The target is leghemoglobin 3, from a plant of the Pentapetalae, with the sequence: MVAFTEKQDALVSSSFEAFKANIPQYSVVFYTSILEKAPAAKDLFSFLANGVDPTNPKLTGHAEKLFALVRDSAGQLKASGTVVADAALGSVHAQKAVTDPQFVVVKEALLKTIKAAVGDKWSDELSRAWEVAYDELAAAIKKA

The starting design is a minibinder of 63 residues, with the sequence: SREAEIMAEMAEAKRTIDRLERQLAAGGLGERERDHKEIYLFLEKLDYAILSKDLAEERRRNQ

The structures described here and the effects of mutations on binding are all computed, and none has been measured.

The binder lays its second helix across a largely helical, mostly nonpolar site on the target. At the near end of this helix, binder D35 and E38 form salt bridges with target K65. In the middle, binder I39, Y40, F42 and L43 meet a surface that includes target Y31, I34, F45, L66, L69, F103, V106 and I141. Toward the far end, binder L46, D47 and I50 face the region around target Q102, while binder K45, Y48 and A49 follow an edge formed by target A40, A41 and L44. Each mutant is compared with the parent sequence, meaning the best design up to that point.

L46H appears, in the prediction, severely detrimental to binding. The parent's leucine rests against target I34, Q102 and V105, whereas the mutant cannot be placed on the target with any certainty, so its contacts are unknown. A reasonable inference is that a polar imidazole ring is poorly accommodated among mostly aliphatic neighbors, where it would shed water with little compensation.

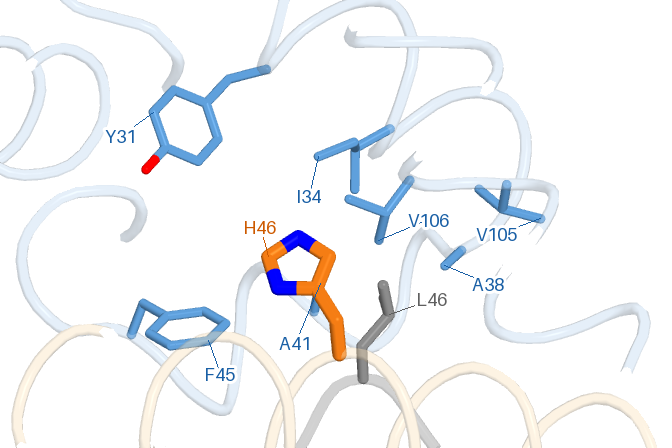
L46H, with the old side chain in gray, the new one in orange and target residues, including I34, F45, V105 and V106, in blue. In every panel, a dashed line is a polar contact in that particular model; the text counts only contacts that most of the models share.

I50V, compared with the parent sequence, is predicted to reduce affinity for the target. Isoleucine lies against target P101 and Q102, but valine, one carbon smaller, only grazes target A38 and P101. The hydrogen bond from binder K45 to the backbone of target L44 also disappears. Since both side chains are nonpolar and branched at the beta carbon, the loss probably reflects reach.

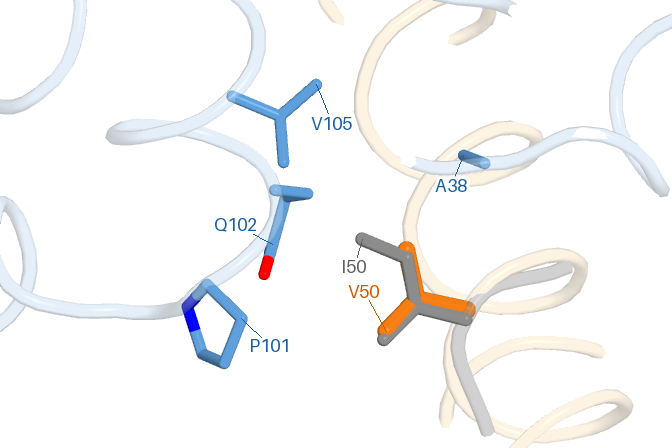
I50V beside target A38, P101, Q102 and V105.

With I50A in place, modelled binding falls. Alanine retains contact with target Q102 but gives up P101, and the effects spread along the helix. Binder K45 loses its hydrogen bond and packing with target L44, binder L46 exchanges target I34 for A41 and F45, and binder D47 approaches the like charge of target D100. The larger isoleucine may help to seat this whole end of the helix.

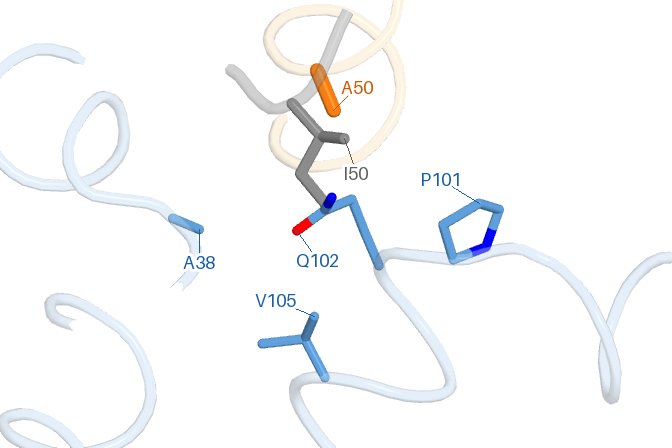
I50A with target A38, P101, Q102 and V105 around it.

The A49F mutant is weighed against the parent sequence, and its predicted binding is judged far worse. Binder A49 fits against target A40 and A41, a meeting of methyl groups that lets the two backbones come close. With phenylalanine, no reliable bound arrangement emerges. The likely cause is a lack of room for the ring.

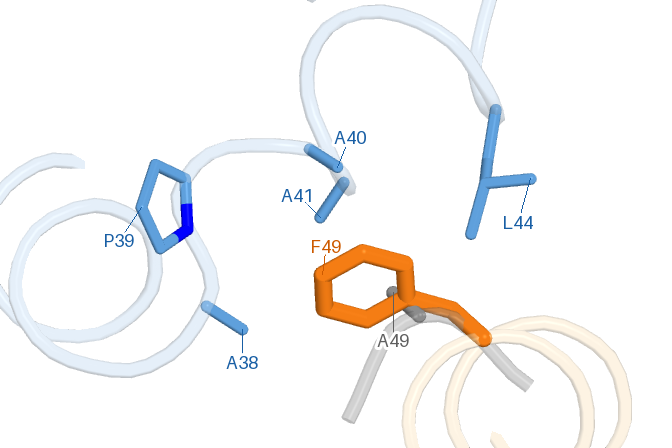
A49F opposite target A38, P39, A40, A41 and L44.

I39F appears beneficial to computed binding, and the mutant becomes the parent sequence. Phenylalanine keeps the isoleucine's contacts with target L66, L69 and I141 and extends to Y134 and L137. Binder F42 also gains target L66, although packing is lost between binder D35 and target K65 and between binder L46 and target V105. A longer nonpolar side chain, branching farther from the backbone, seems to suit this hydrophobic pocket.

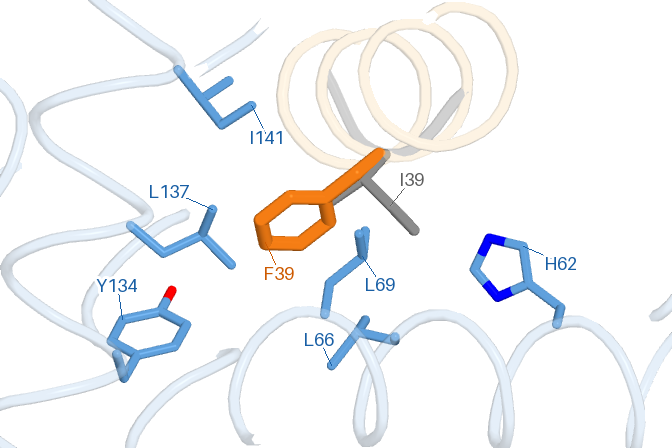
I39F among target L66, L69, Y134, L137 and I141.

F42N, set against the new parent sequence, is predicted to reduce affinity sharply. The phenylalanine ring is surrounded by target Y31, I34, F45, H62, L66 and V106, of which asparagine keeps only F45. Elsewhere, binder H36 parts from target L69 and binder L46 from target I34, while the packing lost with I39F returns. A small polar amide presumably leaves this broad, largely nonpolar pocket unfilled.

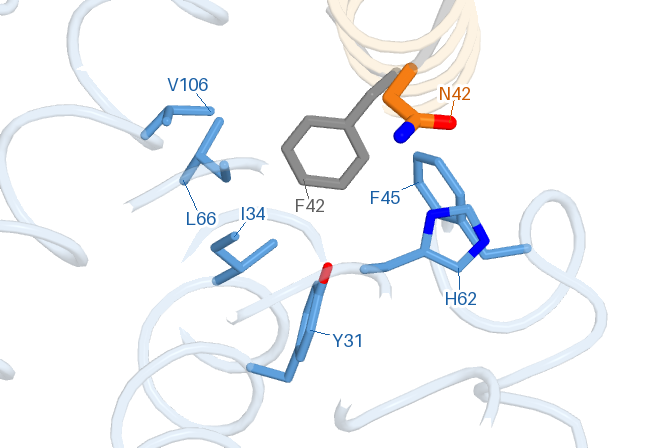
F42N among target Y31, I34, F45, H62, L66 and V106.

With F39Y in place, binding is expected to fall. Tyrosine still meets target L66, L69, L137 and I141, but the contact with Y134 is gone. The only chemical difference is a hydroxyl group, which may be costly to bury among hydrocarbon side chains or may nudge the ring out of position.

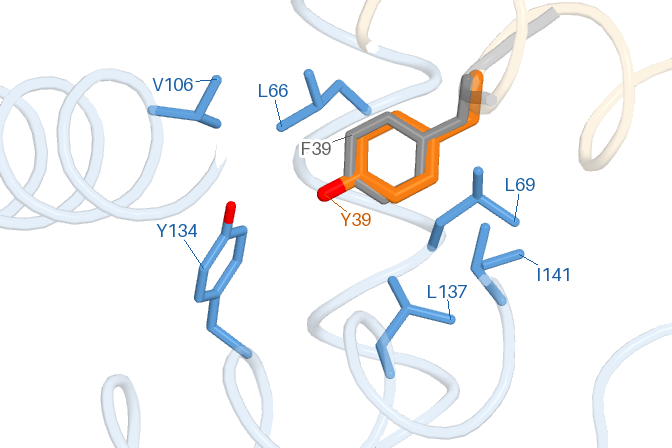
F39Y near target L66, L69, Y134, L137 and I141.

Assessed against the parent sequence, the Y40L mutant is judged far worse in modelled binding. The parent's tyrosine leans on target I141. In the mutant the binder adopts a different pose, with the leucine against target L44 on another side of the site. The tyrosine may therefore help to set the binder's orientation, although its modest contact does not by itself explain so large an effect.

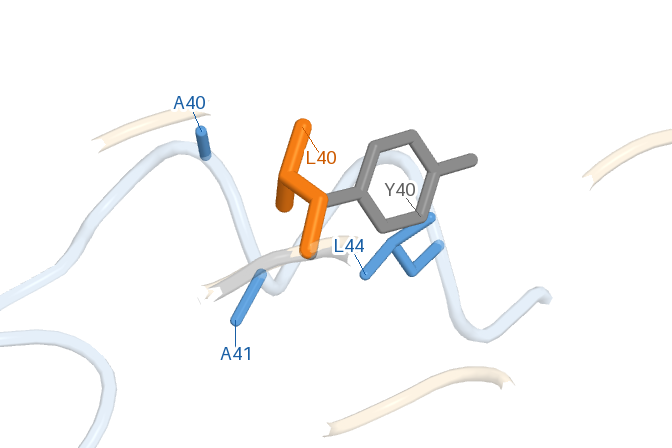
Y40L near target A40, A41 and L44, with the old binder laid onto the new pose.

K53W appears detrimental to predicted binding. Binder K53, beyond the main contact region, only brushes target K37, and tryptophan finds no lasting partner on the target. The mutation thus removes a positive charge near another but offers a large ring with nothing to cover. The contacts do not show why the result is worse rather than neutral.

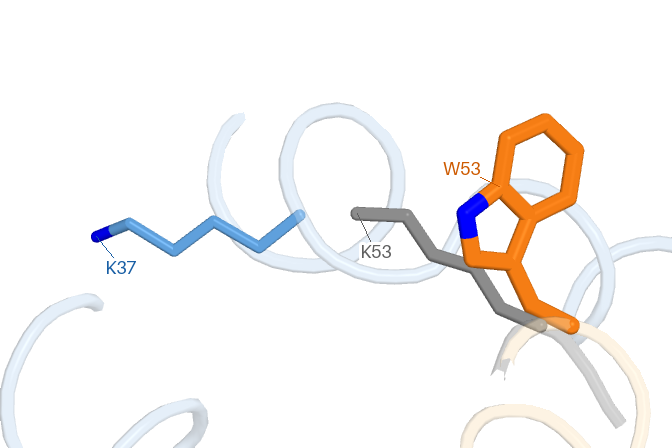
K53W shown with target K37.

L46I, compared with the parent sequence, is predicted to enhance affinity for the target, and it is carried forward with I39F. In the parent, the leucine bears on target I34. Isoleucine engages target F45 and Q102 instead, and binder F42 gains a contact with target F30. The two side chains are isomers, so the advantage probably lies in shape, with the shifted branch fitting the surface better while remaining nonpolar.

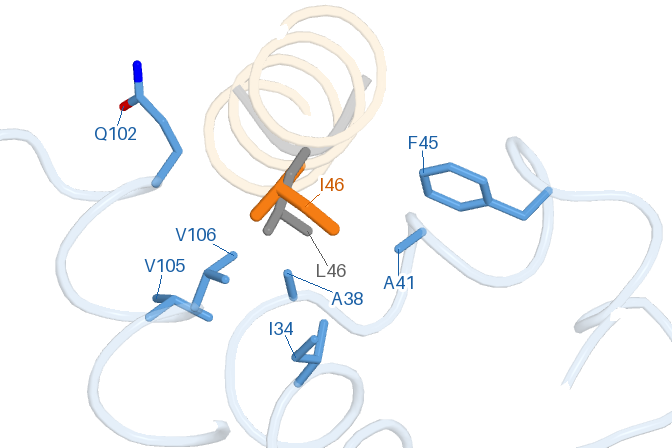
L46I among target I34, F45, Q102, V105 and V106.

With F42I in place, computed binding falls steeply. Phenylalanine now touches target F30, Y31, I34, F45, H62, L66 and V106, while isoleucine reaches only F45. A new hydrogen bond from binder R32 to the backbone of target V84, and packing of binder I46 on target I34, do not make up the difference. Taken with F42N, this suggests that hydrophobicity alone is insufficient and that the pocket calls for the size and flat face of the ring.

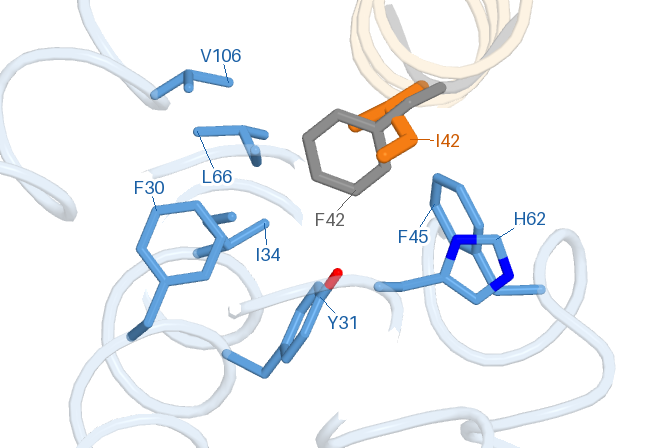
F42I surrounded by target F30, Y31, I34, F45, H62, L66 and V106.

The Y40K mutant is compared with the parent sequence, and its expected binding is judged much worse. The tyrosine's contact with target I141 again gives way to a different pose, with the new side chain on target L44. Because a charged and an aliphatic replacement behave alike, the likelier cause is the loss of tyrosine itself.

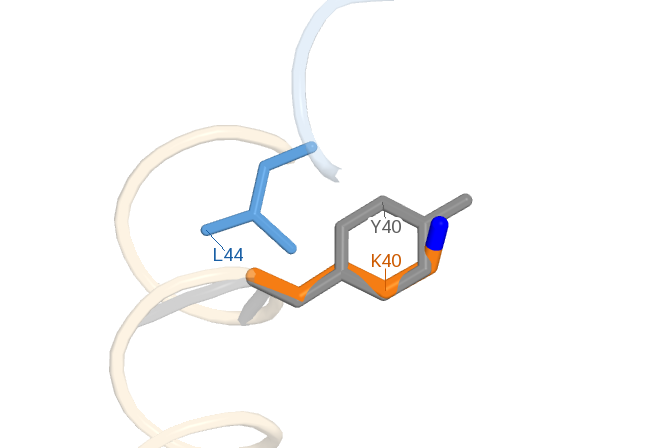
Y40K beside target L44, with the old binder superimposed on the new pose.

I50W appears, by computation, to be detrimental to binding. Tryptophan keeps target P101 and reaches K37 and V105, but it loses the isoleucine's contact with target Q102, from which binder L43 also separates. Smaller and larger replacements thus both fare worse. Of the residues tried, only isoleucine lies against P101 and Q102 together, which may explain the preference.

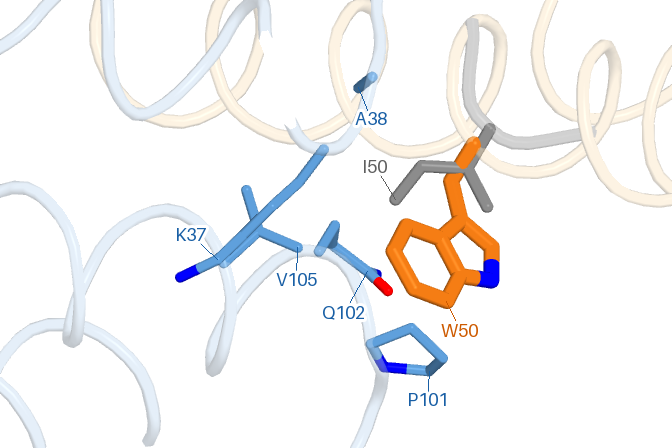
I50W near target K37, A38, P101, Q102 and V105.

D47L, relative to the parent sequence, is predicted to enhance affinity, and it joins I39F/L46I in the parent. Aspartate and leucine both rest on target Q102, and the only added contact is a distant one, between binder R32 and target V84. The contacts therefore say little about the gain. Leucine may be easier to bury than a carboxylate, and it generally favors a helix more than aspartate does.

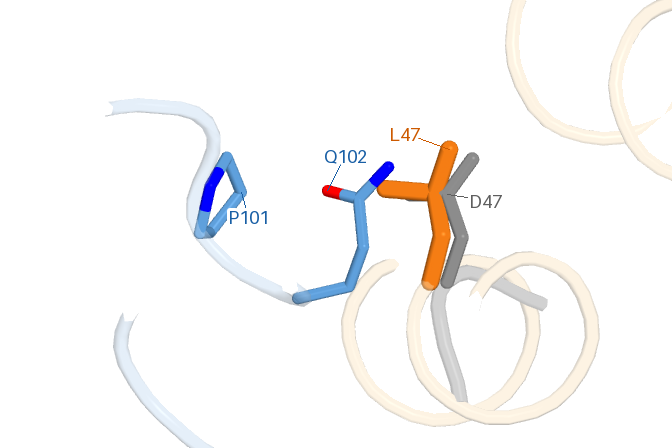
D47L next to target P101 and Q102.

With F39L in place, modelled binding stays about level, and the parent keeps F39. In this background both residues contact target L66, L69, L137 and I141, and neither engages Y134. The mutant loses the packing of binder H36 on target L69 and the salt bridge from binder E38 to target K65, with no clear net cost. Aromaticity thus seems dispensable here. What leucine and phenylalanine share is the absence of both isoleucine's beta branch and tyrosine's hydroxyl.

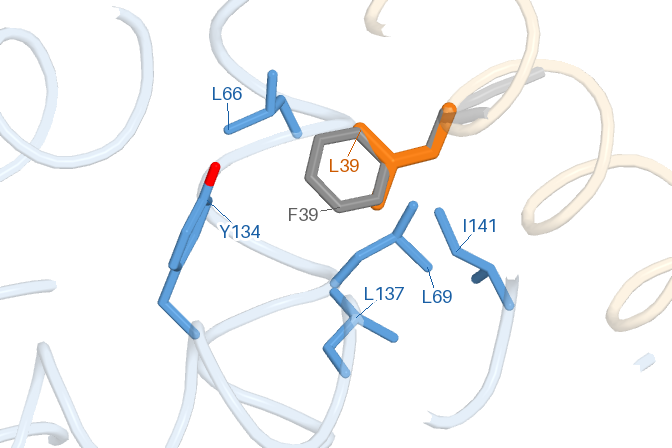
F39L with target L66, L69, Y134, L137 and I141.

Weighed against the parent sequence, the S52W mutant is judged roughly equivalent in predicted binding, and the mutation is not retained. Serine scarcely reaches target A40, whereas tryptophan settles against it. Contact with a small residue at the rim probably buries too little surface to matter.

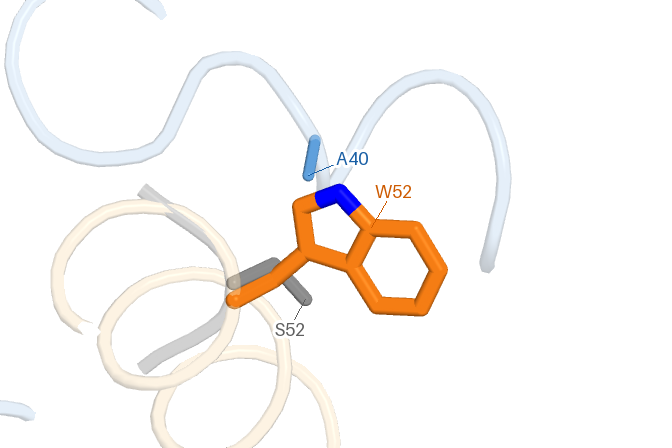
S52W alongside target A40.

The best design of the series is I39F/L46I/D47L, which has a confidently modelled interface and is predicted to bind far better than the starting design. Its sequence is: SREAEIMAEMAEAKRTIDRLERQLAAGGLGERERDHKEFYLFLEKILYAILSKDLAEERRRNQ

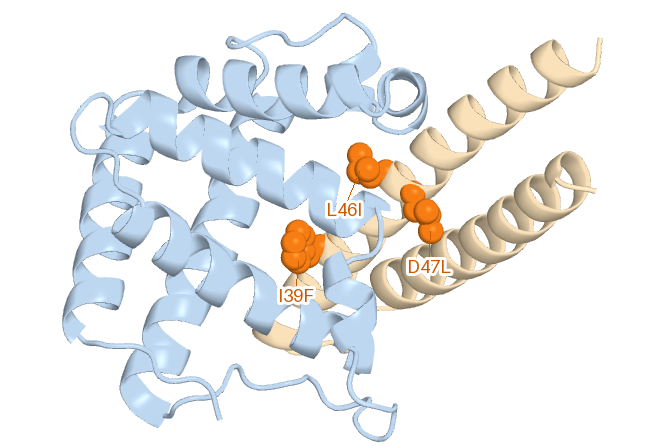
The whole final complex, with the target in pale blue, the binder in pale orange and the side chains of I39F/L46I/D47L as orange spheres.

For this target, the predictions favor a helix with a closely fitted nonpolar face. At its center, binder position 42 is best served by phenylalanine, which fills the pocket around target Y31, I34, F45 and V106. Binder position 39 takes phenylalanine or leucine against target L66, L69, L137 and I141, and tyrosine at position 40 appears to maintain the pose. Around target Q102, the preferred binder residues are isoleucine at 46, leucine at 47 and isoleucine at 50, while alanine at 49 suits the close approach to target A40 and A41. Salt bridges from binder D35 and E38 to target K65, and a hydrogen bond from binder K45 to the backbone of target L44, border this face, although no mutant tests those positions directly.

The predictions most strongly disfavor replacing the aromatic rings at binder positions 40 and 42, placing histidine at 46 or adding a bulky ring at 49. They also weigh against a hydroxyl or beta branch at 39 and a smaller or much larger residue at 50. Tryptophan at the peripheral positions 52 and 53 brings no expected gain, which suggests that fit within the site counts for more than bulk at its edge.